Designing a nanobody against a Flavobacteriales shikimate kinase

The target, shikimate kinase: MKISLIGYMGSGKSTIGPELAVLSGLDYYDLDAEIEKHTGYTITETIFNKGELYFRKLEREKLHEILAKDNFVLSTGGGTPCYYDNIDVINKNSLSIYLQYNVKELFERLKGNTAERPLIAHLEGEPLQEYIGKHLFERSTYYDKATVVIKAGKLSNLEILKEIKNYTHE

The starting binder, a nanobody: EVQLVESGGGVVQPGGSLRLSCAASGFTFSSYPMAWYRQAAGIERELIASIYTDGTTGYVDSVKGRFTISRDNSENTMYLQMNSLRAEDTGLYYCARATEDGEYYAYWGQGTLVTVSS

In silico complex, binder last:
């Protein structure tokens, strides 16, 4: 079984992913963590020191490496599906699951937790919500290509895990 | 090739003003959020101001009301107007462009030095 989690920042991929892997008896990979382990630097440091193009090429290489494994749960970065043919490769080699939240739900999850995210660090209130809306709209073309869409906004983490397990195990 | 070149730094007395410029090339300037960072000696770069494609701006609390970020899309240039300068504003100032994914800033230039001393 090969499962890939897709979603916007704040969608809880890094919480759901490890729990799903345990429940399913699968290995867990976080794509950003695997990149950081490979480089010895944070994603932010890699982009500052080596540039965005370098990071996206490295991300694609690591994505392909993980997708070649036999069994896994993979949490992707929010931008991962949006580059190259990454979403098509994910769909060809795994069951992709989009953890979908609407703009208001993402705003509620991200407000007060913006300091570590440079593009929203100084945004709050309506400007933050508007930025999320525009950004999510630009990305939705890629996210909507996932094989499974879970409307996660009114579900607890346990309910999300149960819904994923029901879809994958029948 | 994305290039950003900072300029306008210098030595100024406390309470003085400077205007920094960031000349951009190699990309469609109007399509990207832009930011200013500053770095004091021995400290990591700090994001101090951001300007978005729709003209929205954001600031760290320590510069609010004193610094104004702006952009001129026709000249491919971003500015930082710094008023009421303090000794703690001393440092290297860098401009940066948002990455394609809209989650990071990158592509900073060499920086321009601002020294606030009496």
């Amino acid at each position: 079984m090969k499962i890939s989690l897709i979603g916007y920042m704040g969608s809880g991929k890094s919480t759901i992913g490890p729990e799903l892997a345990v429940l399913s008896g699968l290995d867990y990979y976080d794509l950003d963590a695997e990149i950081e382990k490979h480089t010895g630097y944070t994603i932010t440091e890699t982009i500052f020191n080596k540039g965005e193009l370098y990071f996206r090429k490295l991300e694609r290489e690591k994505l392909h490496e993980i997708l070649a494994k036999d069994n896994f749960v993979l949490s992707t970065g929010g931008g991962t599906p949006c580059y190259y043919d990454n979403i098509d490769v994910i769909n060809k080699n795994s069951l992709s699951i989009y953890l979908q939240y609407n703009v208001k739900e993402l705003f509620e999850r991200l407000k007060g937790n913006t300091a570590e995210r440079p593009l929203i660090a100084h945004l709050e209130g309506e400007p933050l919500q508007e930025y999320i809306g525009k950004h999510l709209f630009e990305r939705s073309t890629y996210y909507d290509k996932a094989t499974v869409v879970i409307k996660a906004g009114k579900l607890s983490n346990l309910e999300i895990l149960k819904e994923i397990k029901n879809y994958t195990h029948e | 090739e994305v290039q950003l070149v900072e300029s306008g730094g210098g030595v100024v007395q406390p309470g003085g003003s400077l205007r920094l410029s960031c000349a951009a090339s190699g990309f469609t300037f109007s399509s990207y959020p832009m930011a200013w960072y500053r770095q004091a000696a021995g400290i990591e770069r700090e994001l101090i101001a951001s300007i978005y494609t729709d003209g929205t701006t954001g600031y760290v609390d320590s510069v609010k009301g004193r610094f104004t970020i702006s952009r001129d899309n026709s000249e491919n240039t971003m500015y930082l107007q710094m008023n009421s300068l303090r000794a703690e504003d001393t440092g290297l100032y860098y401009c940066a462009r948002a990455t394609e994914d809209g989650e990071y800033y990158a592509y900073w230039g060499q920086g321009t030095l601002v020294t606030v001393s009496s």

The site on the target includes a nonpolar patch (I43, I47, F48), a loop running from P118 to L123, and a mixed region where charged E52, R56 and R139 lie near C82, Y83 and Y142. Numbering is sequential along each chain, without an antibody scheme, and all substitutions are in the binder. Every structure and binding effect described here is a computed prediction rather than a measurement.

Problem 1. Is the variant with T to D at position 99 worse at binding than the starting design?

Solution. Yes, it is predicted to be far worse. This CDR3 threonine rests against target E52, and the variant cannot be placed reliably. Aspartate probably repels that glutamate.

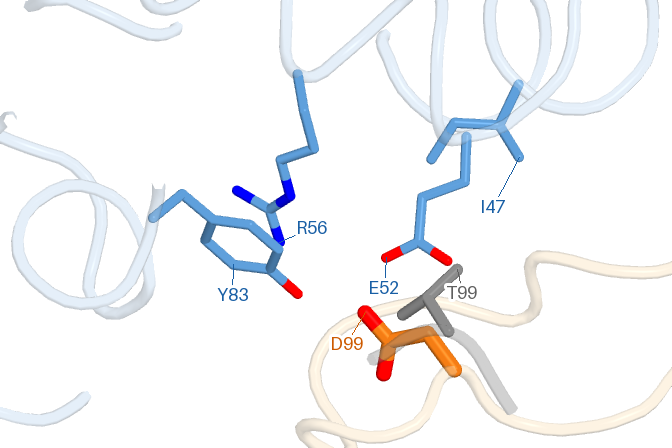
T to D at position 99 near target E52 and R56, with the old side chain gray, the new one orange and target residues blue. Throughout, dashed lines are the polar contacts of just the one model drawn; the description keeps to bonds found in a majority of the models.

Problem 2. Tighter or looser binding after A to G at position 106?

Solution. Neither, really, by prediction. Either CDR3 residue only grazes target I47, so the methyl group seems dispensable here. The starting design remains the running best.

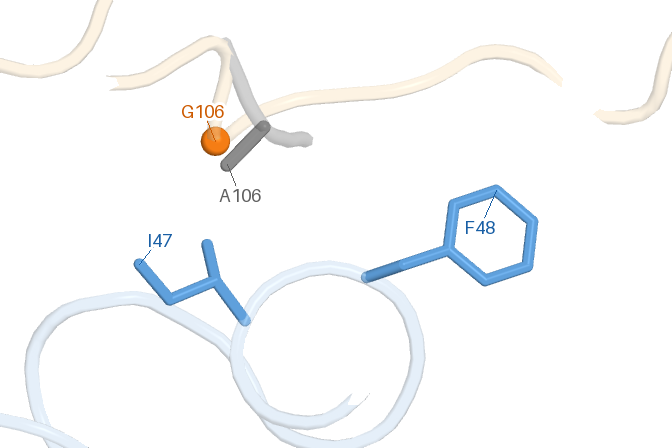
A to G at position 106, with target I47 and F48.

Problem 3. Do T to S at position 99, E to L at 100 and G to N at 102 strengthen binding?

Solution. No, predicted binding gets weaker. The original CDR3 residues contact target E52, Y83 and Y131. With no dependable model of the variant, the three effects cannot be separated.

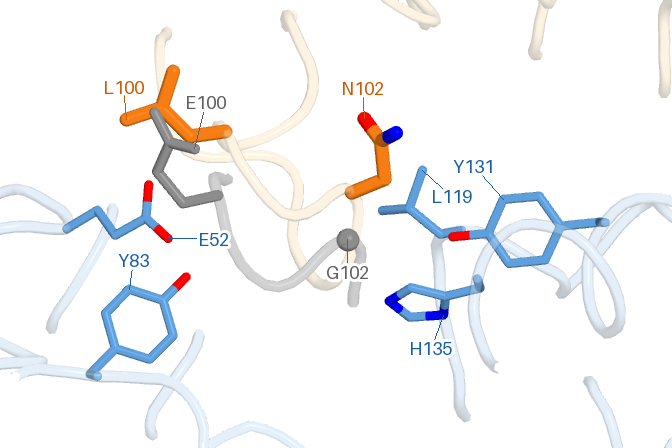
E to L at position 100 and G to N at 102, with target E52, Y83 and Y131.

Problem 4. Is the binder improved by Y to S at position 59, G to I at 102 and Y to W at 104?

Solution. It appears not; computed binding worsens. Binder Y59 brushes target H122, G102 hydrogen-bonds to target Y131, and Y104 covers target I43, T44 and I47. Extra bulk in CDR3 may fit poorly, but the new arrangement is uncertain.

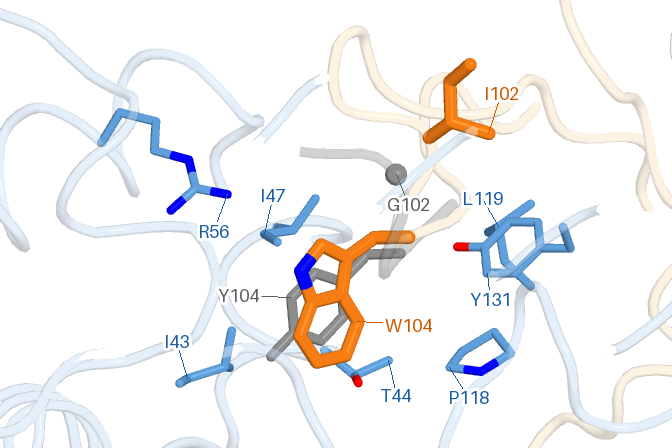
G to I at position 102 and Y to W at 104, with target I43, I47 and Y131.

Problem 5. Is the variant with Y to I at position 52 going to bind worse?

Solution. Yes, it is expected to bind far worse. This CDR2 tyrosine hydrogen-bonds to the backbone of target L119 and lies against target L119, L123 and Y131. Isoleucine cannot supply that bond, which may explain why no convincing complex emerges.

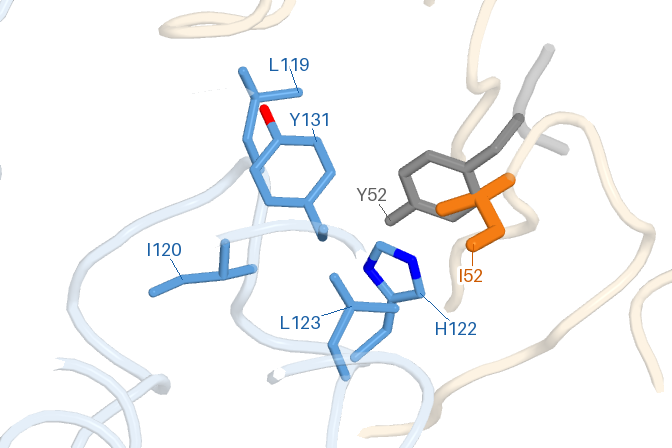
Y to I at position 52, with target L119, L123 and Y131.

Problem 6. Is the interaction likely to be reinforced by E to S at position 103, Y to V at 105 and A to S at 106?

Solution. No, it is predicted to be badly undermined. Binder E103 forms a salt bridge with target R139, and binder Y105 sits on target P118 and L119. Shorter side chains plausibly lose both interactions, though the variant's placement is unresolved.

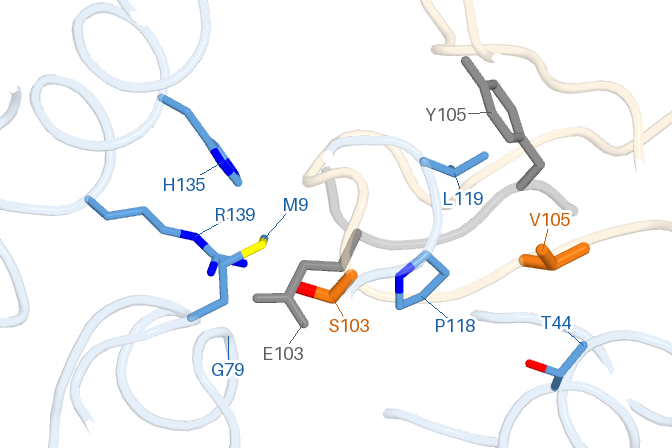
E to S at position 103 and Y to V at 105, with target P118, L119 and R139.

Problem 7. Is the variant with Y to Q at position 52 worse at binding than the running best?

Solution. Yes, far worse in the prediction, and its contacts are uncertain. Glutamine can hydrogen-bond but has no ring. Together with round 5, this suggests that the target loop suits tyrosine's combination of reach, flat surface and hydroxyl.

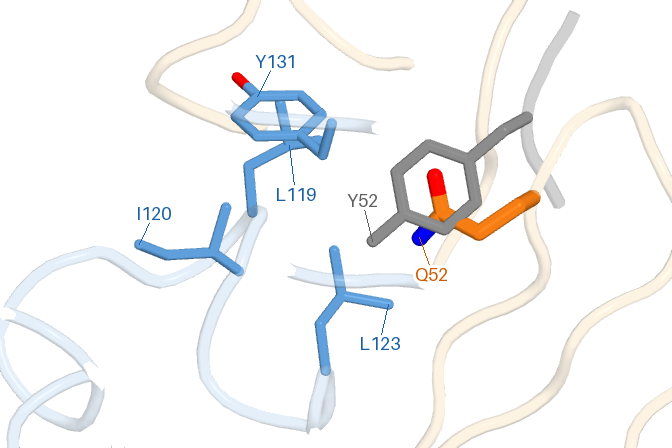
Y to Q at position 52, with target L119, L123 and Y131.

Problem 8. Tighter or looser binding after A to Y at position 98?

Solution. Much looser, as modelled. The small CDR3 alanine nestles against target L119, probably leaving no room for a ring. No trustworthy structure is available to confirm this.

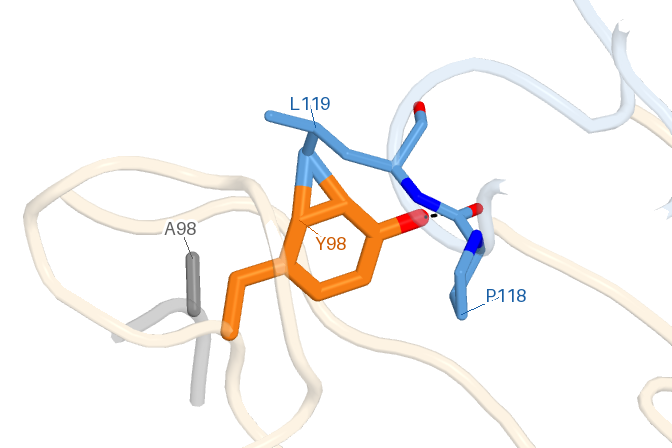
A to Y at position 98, with target P118 and L119.

Problem 9. Do D to E at position 54, T to I at 56 and T to S at 99 strengthen binding?

Solution. Yes, predicted binding strengthens, and all three enter the running best. In CDR2, I56 settles onto target P127, a nonpolar partner that threonine only skimmed. Binder E54 stays near target E130 but lacks aspartate's salt bridge to target K134, while binder S99 eases away from target E52. Binder S50 and G58 gain hydrogen bonds to target H122. No single substitution can be credited.

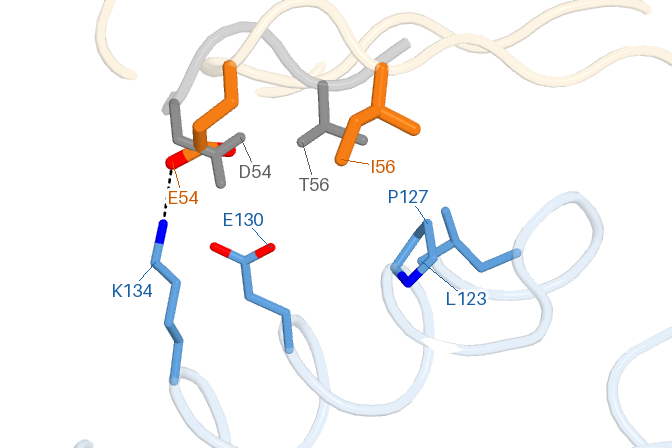
D to E at position 54 and T to I at 56, with target P127, E130 and K134.

Problem 10. Is the binder improved by G to N at position 102?

Solution. It appears not; predicted binding hardly changes, and glycine stays. Both residues make a backbone hydrogen bond to target Y131, so the added side chain seems merely tolerated.

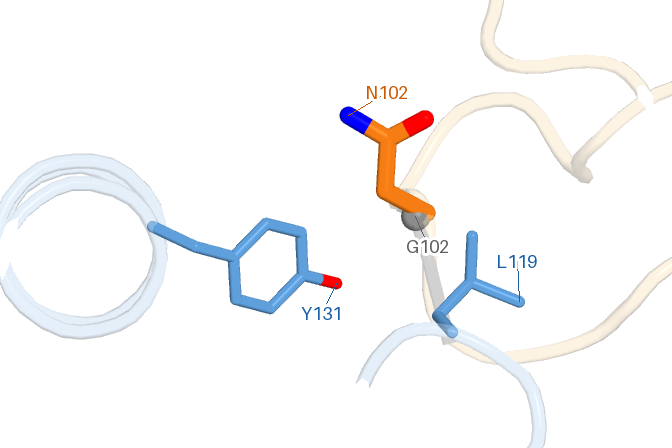
G to N at position 102, with target L119 and Y131.

Problem 11. Is the variant with A to R at position 106 going to bind worse?

Solution. Yes, far worse by computation. Binder A106 now sits against target E52. Although arginine offers the opposite charge, no reliable complex results, perhaps because it is too large.

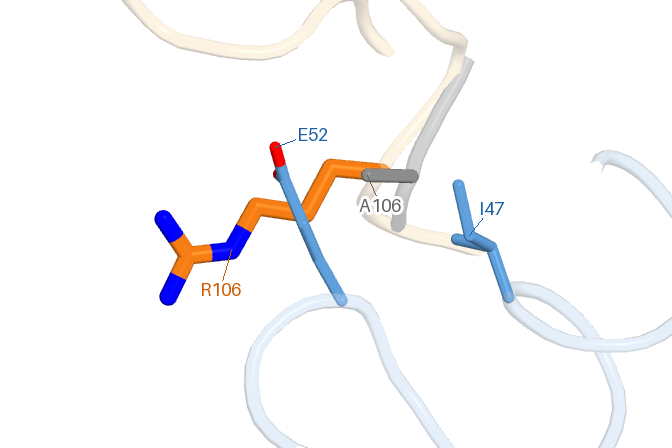
A to R at position 106, with target I47 and E52.

Problem 12. Is the interaction likely to be reinforced by T to D at position 53, S to D at 99 and A to G at 106?

Solution. No, it is expected to be undermined. Binder D99 presses a like charge against target E52, while binder G106 loses most of alanine's contact with it. Position 53 has no consistent partner before or after. Repulsion would fit round 1, but is not isolated here.

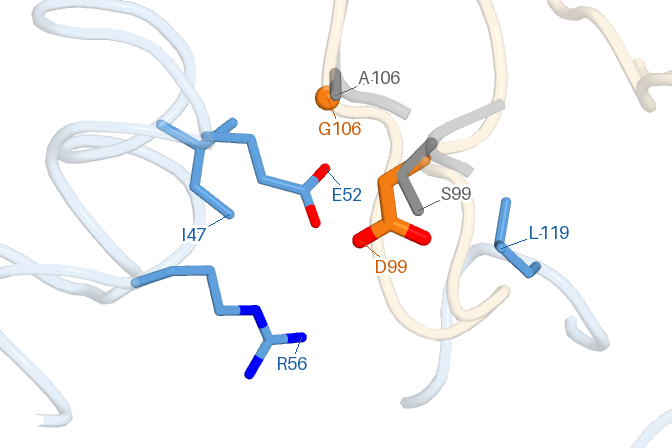
S to D at position 99 and A to G at 106, with target I47 and E52.

Problem 13. Is the variant with T to Q at position 53, G to N at 102 and Y to L at 104 worse at binding than the running best?

Solution. Yes, it is modelled as far worse, with no clear placement. Removing the binder's Y104 ring from target I43 and I47 is one suspect, since N102 alone is tolerated in round 10.

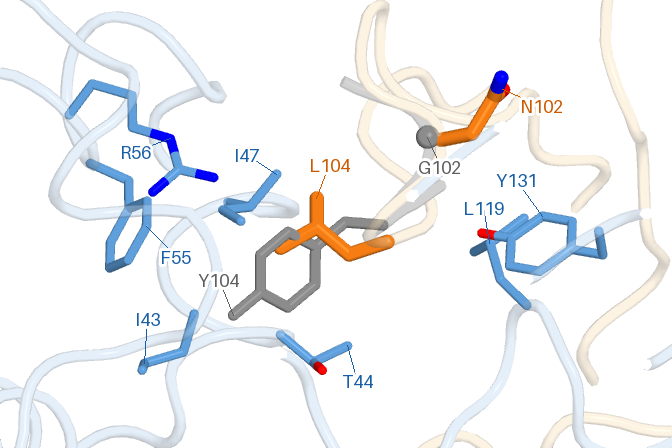
G to N at position 102 and Y to L at 104, with target I43, I47 and Y131.

Problem 14. Tighter or looser binding after I to Q at position 56, Y to R at 59 and S to Y at 99?

Solution. Much looser, by prediction. The variant gives up a nonpolar partner for target P127, adds charge near target H122 and puts bulk beside target E52. Its geometry is uncertain, and any of these could be responsible.

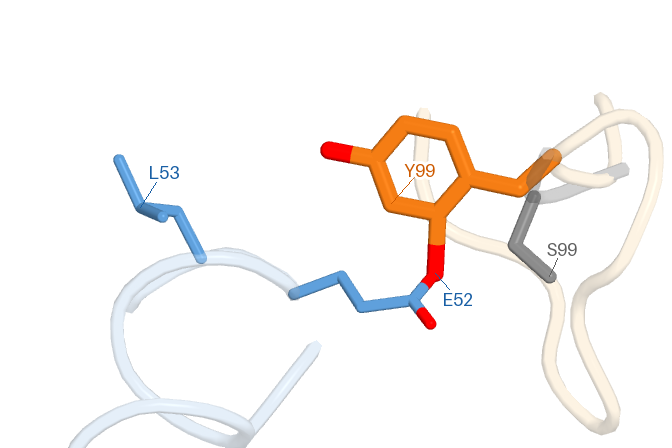
S to Y at position 99, with target E52 and L53.

Problem 15. Does D to F at position 101 strengthen binding?

Solution. Yes, predicted binding strengthens greatly, and F101 joins the running best. The CDR3 aspartate forms salt bridges with target R56 and R139 but lies near target E52. Phenylalanine instead fits against target C82, Y83 and Y142, with backbone hydrogen bonds to Y83 and R139. Burying a ring and relieving repulsion apparently outweigh the lost bridges. Binder S99 also gains a hydrogen bond to target Y83.

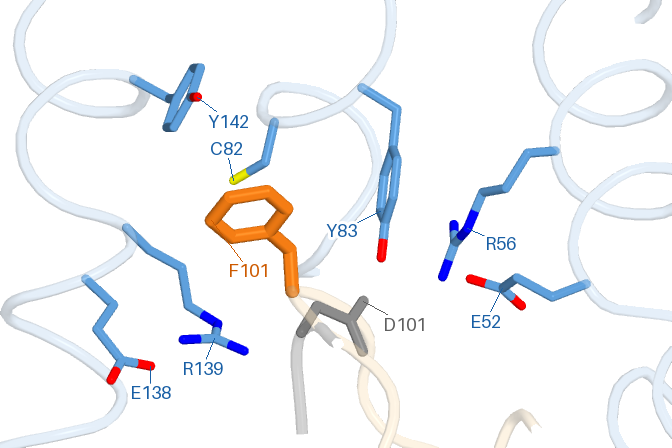
D to F at position 101, with target E52, C82, Y83 and Y142.

Problem 16. Is this binder improved by G to N at position 102?

Solution. It appears not; computed binding worsens sharply. The glycine backbone now bonds to target Y83 rather than Y131. Asparagine bonds instead to the backbone of target G79, and binder E103 loses its bond to target G78. The contrast with round 10 suggests that F101 reseats the loop, leaving less room for a side chain.

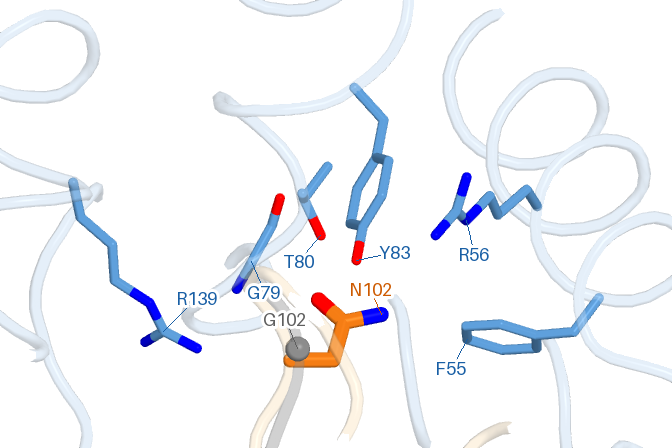
G to N at position 102, with target G79 and Y83.

Problem 17. Is the variant with S to T at position 99 going to bind worse?

Solution. Yes, it is predicted to bind far worse. Serine hydrogen-bonds to target E52 and Y83, whereas threonine only leans on E52. Its extra methyl probably keeps the hydroxyl from lining up in this version of the loop.

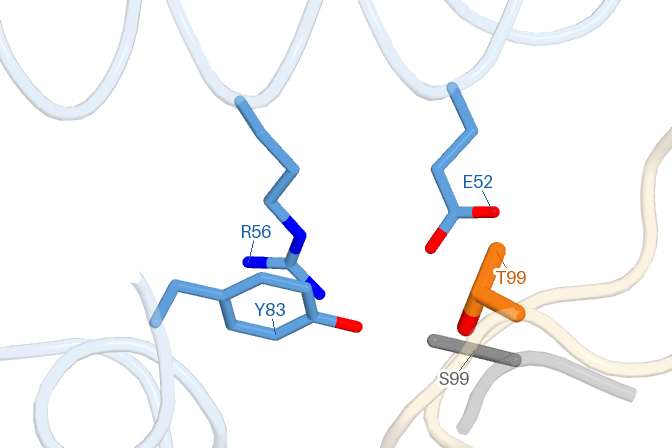
S to T at position 99, with target E52 and Y83.

The best design overall comes from round 15 and is predicted to bind far better than the start. It carries D to E at position 54, T to I at 56, T to S at 99 and D to F at 101.

Its sequence: EVQLVESGGGVVQPGGSLRLSCAASGFTFSSYPMAWYRQAAGIERELIASIYTEGITGYVDSVKGRFTISRDNSENTMYLQMNSLRAEDTGLYYCARASEFGEYYAYWGQGTLVTVSS

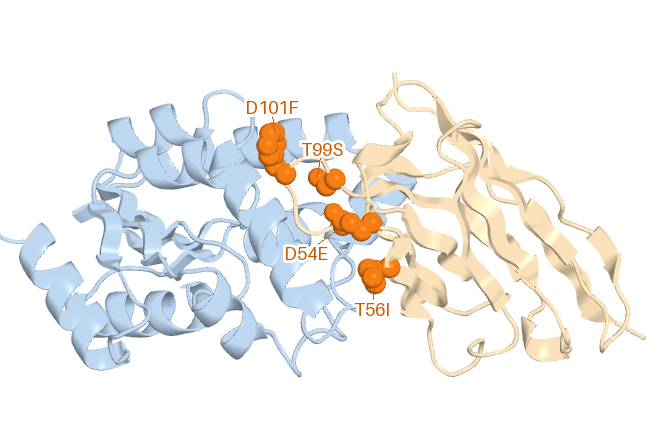
The final complex, with the target pale blue, the binder pale orange and side chains that differ from the start as orange spheres.

Against this target, the predictions favor a CDR3 with an aromatic ring at 101 for target C82, Y83 and Y142, accompanied by serine at 99 and glycine at 102. In CDR2 they favor tyrosine at 52 for the target loop around L119. Less directly, from combined substitutions, they support nonpolar I56, acidic E103 and aromatic Y104 and Y105 in the binder. The framework adds contacts with target F48, P118 and H122. The predictions argue against acidic side chains at 99 or 101 near target E52, bulky residues at 98 or 106, and assuming that a tolerated substitution stays harmless once its neighbor changes.